Biochemist: The target is a phospholipid-binding protein from Neocallimastigaceae: MFTVTSKSFTNKGPLDIKYSNFGEDVNPELTWTNVPEGTKSFCIINDDPDCPIGTWVHWLVKNIPANVNSVPENSVPGEEVTTSWGVKGYKGPRPPSGTHRYFFKVYALKTETMKANNVDDFYKEAEANKIAVAEIYGTFSKPK

The starting binder is a nanobody, numbered sequentially along its chain: EVQLVESGGGLVQAGGSLRLSCVASGIGRLSYALAWYRQPPGNERDWVATIYRGKTRYADSVKGRFTVSRDNAKNTLYLQMNSLEPEDTATYYCWDHILDIWGQGTLVTVSS

In silico complex, binder last:
């Protein structure tokens, strides 16, 4: 089964402040395994479905080469796309209240490249061209 | 420096209506991701409604009764509250998600 894990956090466990907007604001490490046959590239979506504004997108990365199976902390494995924050690049959790889930989704894609340059197009293209999706999430609450 | 200022709160009988306003002070402008929250007496702050680049969302408890809107020319966020119930009694806050700033709140009291 196509699977994603992290050295930075345990699935469904807390994200360290390091990976949040209140800390170093850097992406956690991700590693994926059991890549499906026919995979030509990967993309990453980091989103928060618990945001009252609606699903808030924190990181979009496209065109990750098929021979790449990990991303170190504070590293960009492909081409970043403008997020819900209106900028390119990872911006970590900043929930206004409560505990939110922050999903890191790795898509194995049957295409070598993606054309998408905004959030809506990114989701549409990723879903249309996916072979498989692996996901992991961490939780975060605003520090006191 | 930008501050958000709510207004329009007050005492109203159940079944009544109020319209809340939120403006950014000084030369500041409201961003594209705005929300209303409320804090009932003795309770935590709860999400009420959101407007995000023209798209709106509502908490189930207010859906159909409240309408969030904005007027870009007036730099103002609105919350139209109809068919008010005593359970709507709270201090109402506006929040700008991009700027991460809150208003000071406006009190709404709904009497039975």
């Amino acid at each position: 089964m196509f699977t994603v894990t992290s050295k930075s956090f345990t699935n469904k466990g807390p994200l360290d402040i390091k990976y949040s907007n209140f800390g170093e604001d850097v992406n956690p490490e991700l590693t994926w395994t059991n890549v499906p046959e026919g995979t030509k590239s990967f993309c990453i979506i980091n989103d928060d479905p618990d945001c009252p504004i609606g699903t808030w997108v924190h990181w979009l990365v496209k065109n990750i080469p098929a021979n790449v199976n990990s991303v170190p902390e504070n590293s960009v494995p492909g081409e970043e796309v403008t997020t819900s924050w209106g900028v390119k690049g990872y911006k970590g959790p900043r929930p206004p209240s409560g505990t939110h889930r922050y999903f890191f989704k790795v898509y194995a894609l049957k295409t070598e490249t993606m054309k998408a340059n905004n959030v809506d197009d990114f989701y549409k293209e990723a879903e249309a061209n996916k072979i498989a999706v692996a996901e992991i999430y961490g939780t975060f609450s605003k520090p006191k | 420096e930008v501050q958000l200022v709510e207004s329009g709160g007050g005492l109203v009988q159940a079944g009544g209506s109020l319209r809340l306003s939120c403006v950014a002070s000084g030369i500041g402008r409201l961003s594209y991701a705005l929300a209303w929250y409320r804090q009932p007496p003795g309770n935590e702050r709860d999400w009420v409604a959101t407007i995000y680049r023209g798209k709106t969302r509502y908490a189930d408890s207010v859906k159909g009764r409240f309408t969030v809107s904005r007027d870009n020319a007036k730099n103002t966020l609105y919350l139209q509250m109809n068919s008010l119930e005593p359970e709507d009694t709270a201090t109402y806050y506006c929040w700008d998600h991009i700027l991460d700033i809150w208003g000071q709140g406006t009190l709404v009291t709904v009497s039975s």

Where does it sit?

Structural biologist: Over the target's C51–G54 loop, strand residue W56, and the loops carrying S84, W85, R94 and P96. The site mixes nonpolar side chains with exposed backbone. Every structure and binding outcome here is a prediction from modelled complexes, with nothing measured.

Biochemist: Take R to K at position 53 and I to L at 98 in the binder. R53 grazes target G86, and I98 rests on target W56 and W85. How does predicted affinity compare?

Structural biologist: It closely matches the start, which remains the incumbent. K53 has no lasting contact, and L98 keeps only W85. These conservative changes seem tolerated.

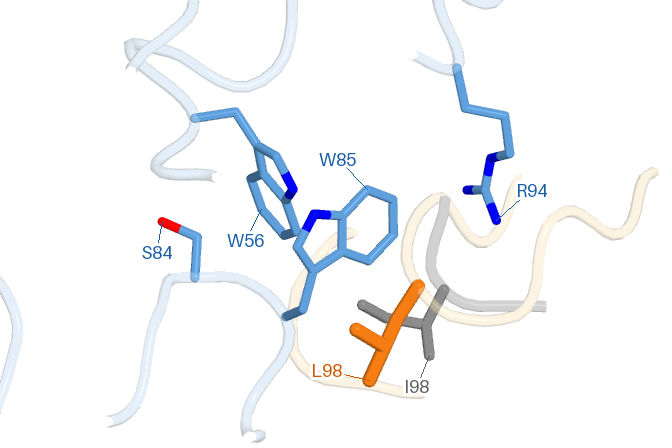
I to L at position 98 near target W56 and W85, with the old side chain gray, the new one orange and target residues blue. Dashes in these pictures mark polar contacts in a single prediction; only those that persist from model to model count as bonds in the text.

Biochemist: What would you anticipate from Y to L at position 52 and K to T at 55? In CDR2, Y52 lies against target I53 and W56, while K55 makes no stable contact.

Structural biologist: A steep predicted decline, with no reliable placement of the binder. Losing the ring at 52 is the likelier cause, since that residue was engaged.

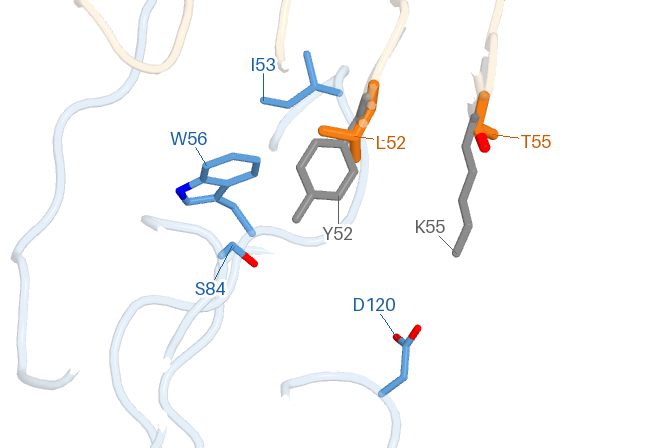
Y to L at position 52 and K to T at 55, near target I53 and W56.

Biochemist: Next, Y to V at position 32, T to V at 50, Y to N at 52 and R to S at 57. Y32 hydrogen-bonds to the target's S84–G86 backbone, T50 and R57 to its C51–P52 stretch, and Y52 covers I53 and W56. True or false: affinity rises?

Structural biologist: False; predicted affinity falls. V32 disengages, V50 leans on target P52 and I53, N52 reaches only I53, and S57 brushes P52. The lost backbone hydrogen bonds probably contribute.

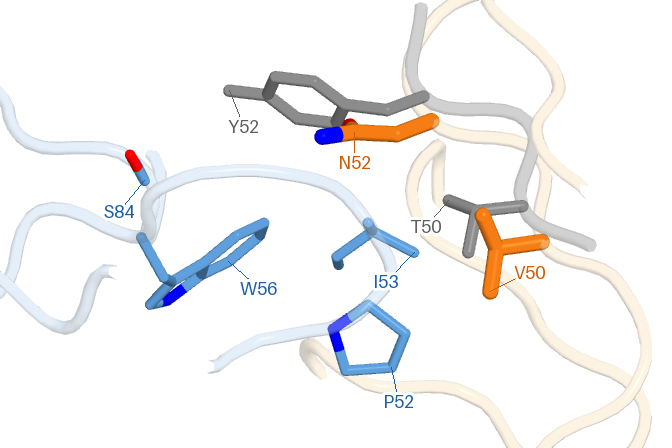
Y to N at position 52 and T to V at 50, near target P52, I53 and W56.

Biochemist: Weaker or stronger: Y to R at position 52, R to S at 53, I to V at 98 and D to Y at 100? Binder 52 and 98 both touch target W56, R53 skims G86, and D100 forms a salt bridge with target R94.

Structural biologist: Much stronger in the prediction, making this the incumbent. R52 still lies on target I53 and W56, and hydrogen-bonds to S84 and the I53–T55 backbone. S53 is free. V98 touches W56 and bonds through its backbone to R94. Y100 meets target F22, R94 and K142 and bonds to the P95 backbone. Arginine's long stem and hydrogen-donating tip plausibly suit this mixed surface, though no change is isolated.

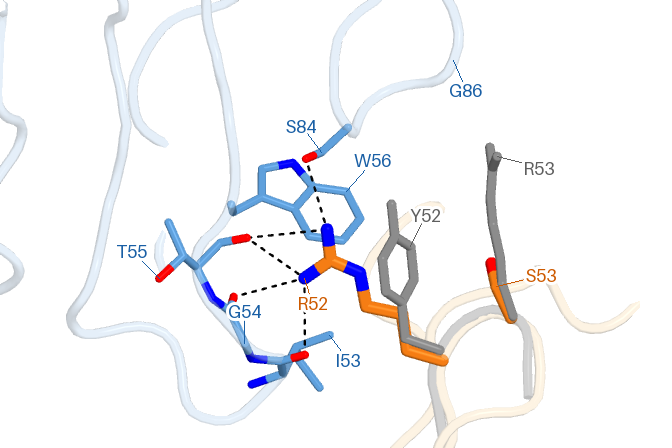
Y to R at position 52 and R to S at 53, near target I53, G54, T55, W56 and S84.

Biochemist: Now R to N at position 52, H to K at 97, V to I at 98 and Y to D at 100. Those positions hold the new contacts, and H97, in CDR3, nestles against target I53, W56 and P96. Gain, loss or wash?

Structural biologist: A large predicted loss. N52 retains only target I53, K97 trades P96 for C51 and W85, I98 regains W85, and D100 restores the salt bridge. Asparagine looks too short to replace arginine's network.

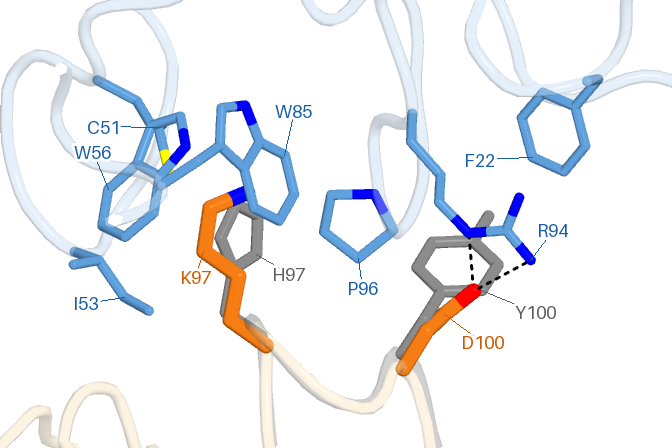
H to K at position 97 and Y to D at 100, near target I53, W56 and R94.

Biochemist: How do Y to F at position 32 and R to F at 57 compare with the incumbent? Y32, in CDR1, touches target W56 and bonds to the S84 and W85 backbone; R57 bonds to the P52 backbone.

Structural biologist: Predicted binding falls far short, and no convincing arrangement emerges. Phenylalanine lacks both the hydroxyl and the guanidinium group, so either omission could matter.

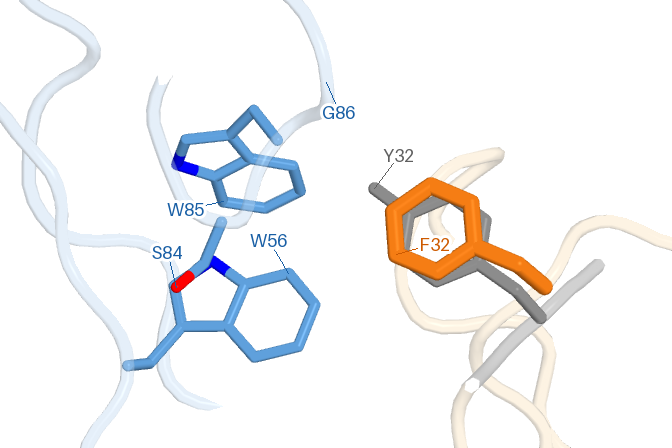
Y to F at position 32, near target W56, S84 and W85.

Biochemist: At those same backbone contacts, what would you expect from Y to E at position 32 and R to A at 57?

Structural biologist: A sharp predicted decline, with the placement uncertain. Glutamate is polar but normally cannot donate to a carbonyl, and neither can alanine's methyl, which may explain it.

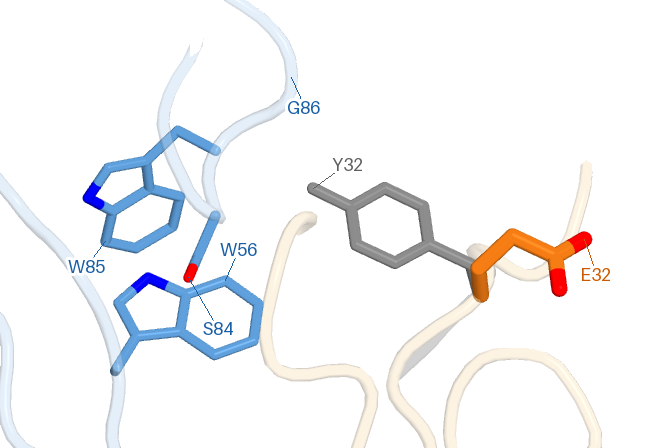
Y to E at position 32, near target S84, W85 and G86.

Biochemist: True or false: R to N at position 57 with Y to H at 100 boosts affinity? R57 holds the target's P52 backbone, and Y100 spans F22, R94 and K142.

Structural biologist: False; predicted affinity drops heavily. N57 loses touch, while H100 settles on target W85 and R94, bonding to the latter's backbone. Binder Y32 and V98 also shed hydrogen bonds. Position 57 may need reach as well as polarity.

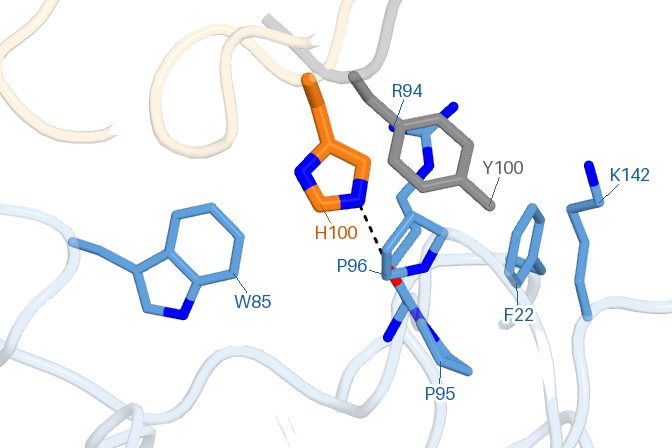
Y to H at position 100, near target F22, W85 and R94.

Biochemist: Weaker or stronger: R to K at position 57, H to F at 97, V to I at 98 and Y to D at 100? The old residues contact target P52, I53, W56 and R94, among others.

Structural biologist: Far weaker, as modelled. K57 only skims target P52 and G54. F97 exchanges P96 for W85 and gains a backbone bond to R94; I98 and D100 recover their starting contacts. Positive charge alone apparently cannot preserve the hydrogen bond from 57.

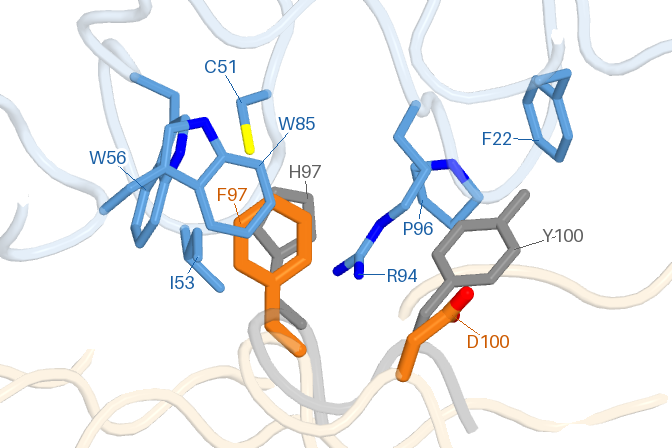
H to F at position 97 and Y to D at 100, near target W56, W85 and R94.

Biochemist: Quick check on A to Q at position 35 and H to Y at 97. A35 just reaches target I53, and H97 sits among I53, W56 and P96. Gain, loss or wash?

Structural biologist: A heavy predicted loss. Q35 presses on I53, and Y97 adds target C51, W85 and a backbone bond to R94. But binder T50 loses its bond to P52, and W102 leaves P96. The extra bulk may displace neighbouring contacts.

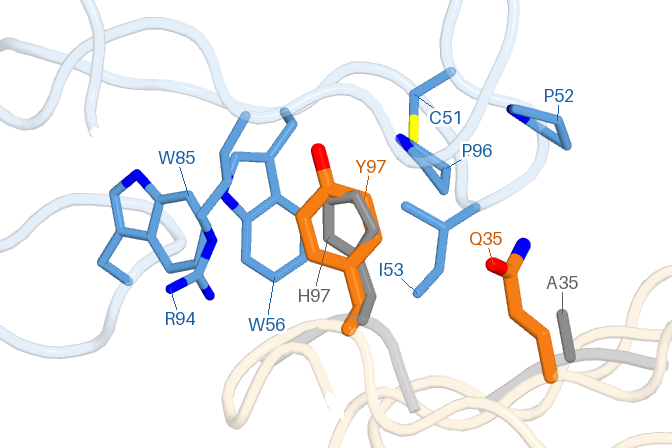
H to Y at position 97 and A to Q at 35, near target I53, W56 and P96.

Biochemist: Where do L to R at position 34 and Y to L at 100 stand? L34 hardly meets target I53; Y100 contacts F22, R94, K142 and the P95 backbone.

Structural biologist: This variant is predicted to outperform the incumbent and replaces it. R34 makes no persistent contact, and L100 lies on target W85 and R94. Binder Y37 gains P96 and H97 gains C51, although Y32 and V98 lose hydrogen bonds. Leucine may fit well against tryptophan and arginine's stem, but R34 could contribute indirectly.

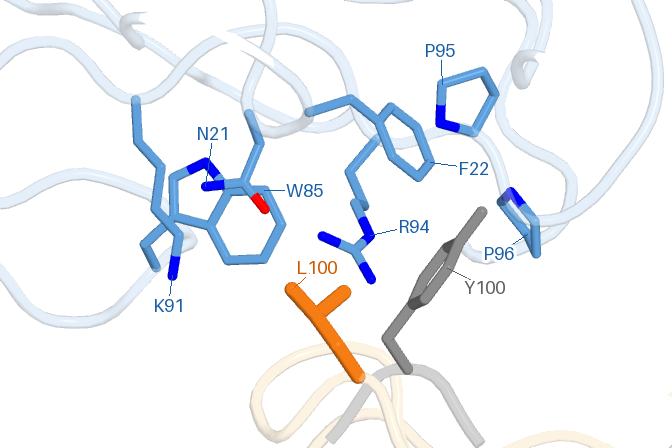
Y to L at position 100, near target F22, W85 and R94.

Biochemist: What would follow from R to N at position 52 and H to F at 97? Both old residues touch target I53 and W56, and R52 bonds to the surrounding loop.

Structural biologist: A severe predicted decline, without a dependable pose. Shortening 52 and removing the polar ring at 97 plausibly unsettle the same central patch.

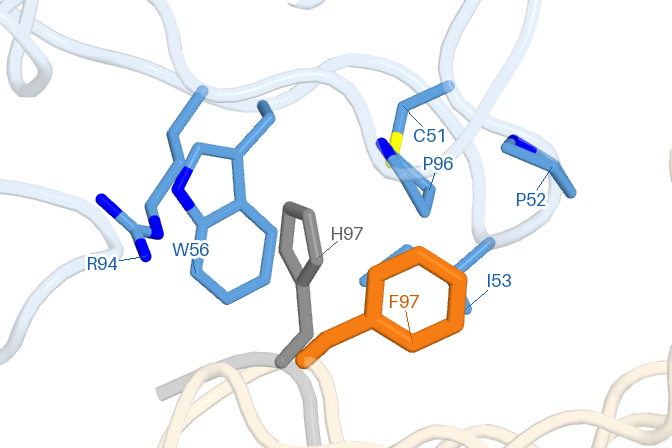
H to F at position 97, near target C51, I53, W56 and P96.

Biochemist: Consider R to K at position 57, H to Q at 97, V to I at 98 and L to D at 100. R57 bonds to the target's C51 and P52 backbone, while the others cover W56, W85, R94 and P96. True or false: affinity improves?

Structural biologist: False; it is predicted to plunge. The binder finds no trustworthy position, so contacts cannot tell us which change is responsible.

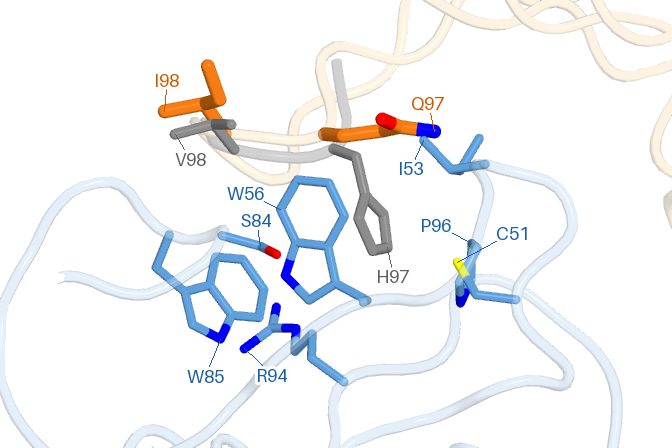
H to Q at position 97 and V to I at 98, laid onto the earlier design's pose near target W56 and W85.

Biochemist: Weaker or stronger: R to I at position 57, which grips that same backbone, and L to I at 100, which rests on target W85 and R94?

Structural biologist: Much weaker, by prediction. I100 keeps both partners, whereas I57 merely brushes target P52 and I53. That points toward the lost hydrogen bonds from 57, without proving it.

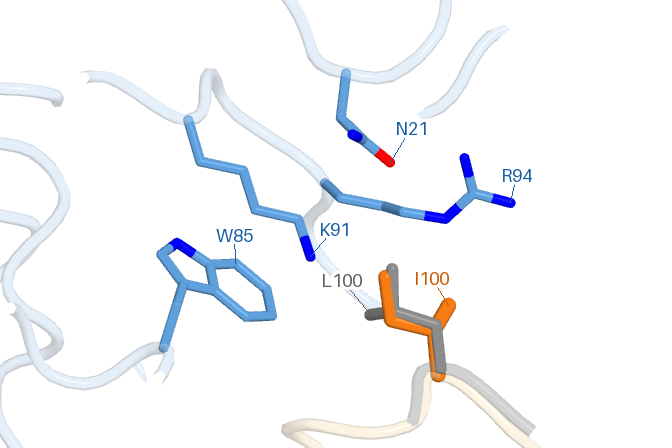
L to I at position 100, near target W85 and R94.

Biochemist: Gain, loss or wash for H to L at position 97 and V to Y at 98? H97 touches target C51, I53, W56 and P96, and V98 touches W56.

Structural biologist: A major predicted loss, with no settled pose. Leucine may poorly mimic the flat ring, or tyrosine may crowd W56.

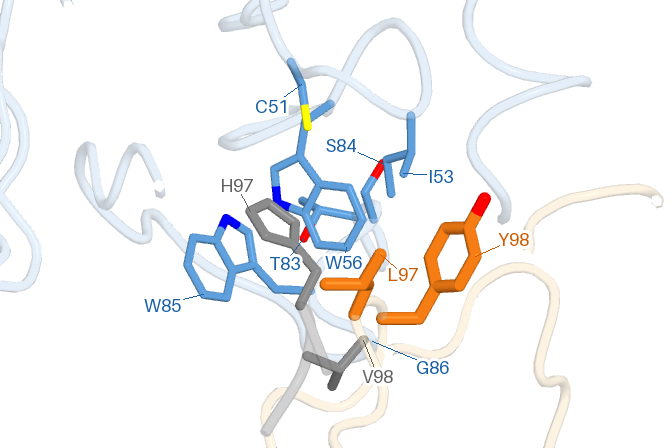
H to L at position 97 and V to Y at 98, near target I53, W56 and W85.

Biochemist: And R to G at position 52, R to W at 57, V to L at 98 and L to R at 100, against the incumbent? The arginines bond to the target's C51–T55 backbone; the others touch W56, W85 and R94.

Structural biologist: It falls far below in the prediction, and its placement is unresolved. Removing both arginines probably costs their hydrogen bonds, and R100 might repel target R94.

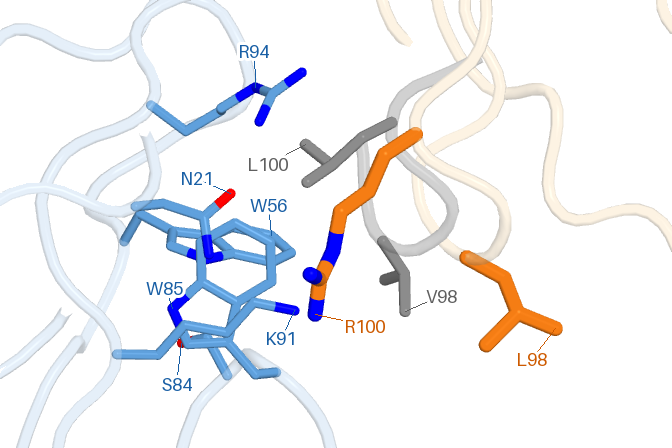
L to R at position 100 and V to L at 98, laid onto the earlier design's pose near target W56, W85 and R94.

Biochemist: Which design comes out best?

Structural biologist: The incumbent, carrying R34, R52, S53, V98 and L100. Its interface is confidently modelled, and it is predicted to bind far better than the start: EVQLVESGGGLVQAGGSLRLSCVASGIGRLSYARAWYRQPPGNERDWVATIRSGKTRYADSVKGRFTVSRDNAKNTLYLQMNSLEPEDTATYYCWDHVLLIWGQGTLVTVSS

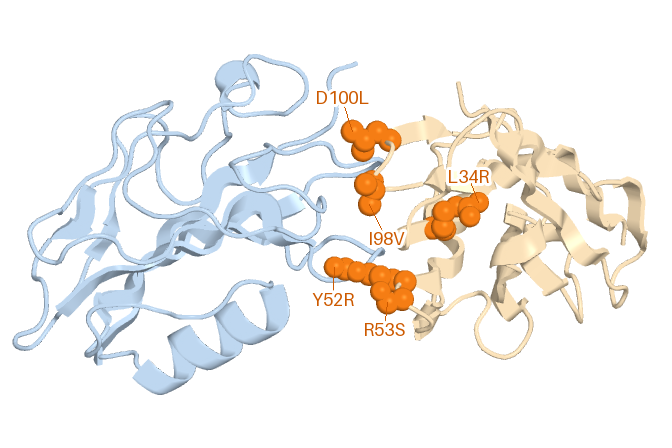
The final complex, with the target pale blue, the binder pale orange and side chains that differ from the start as orange spheres.

Biochemist: So what does this target want?

Structural biologist: The predictions favor hydrogen-bond donors that reach its exposed backbone: binder R52 and R57, with T50, along the target's C51–T55 loop, and Y32 at S84. They favor compact histidine at 97, among target C51, I53, W56 and P96, and modest nonpolar side chains at 98 and 100, against W56, W85 and R94. Binder A33 touches W56, W47 covers P52, and Y37, W95 and W102 surround P96. A salt bridge to R94 appears dispensable.

They disfavor shortening 52, replacing Y32, R57 or H97, and adding bulk around target I53 and W56. Every variant combines changes, so these preferences are inferences from recurring patterns.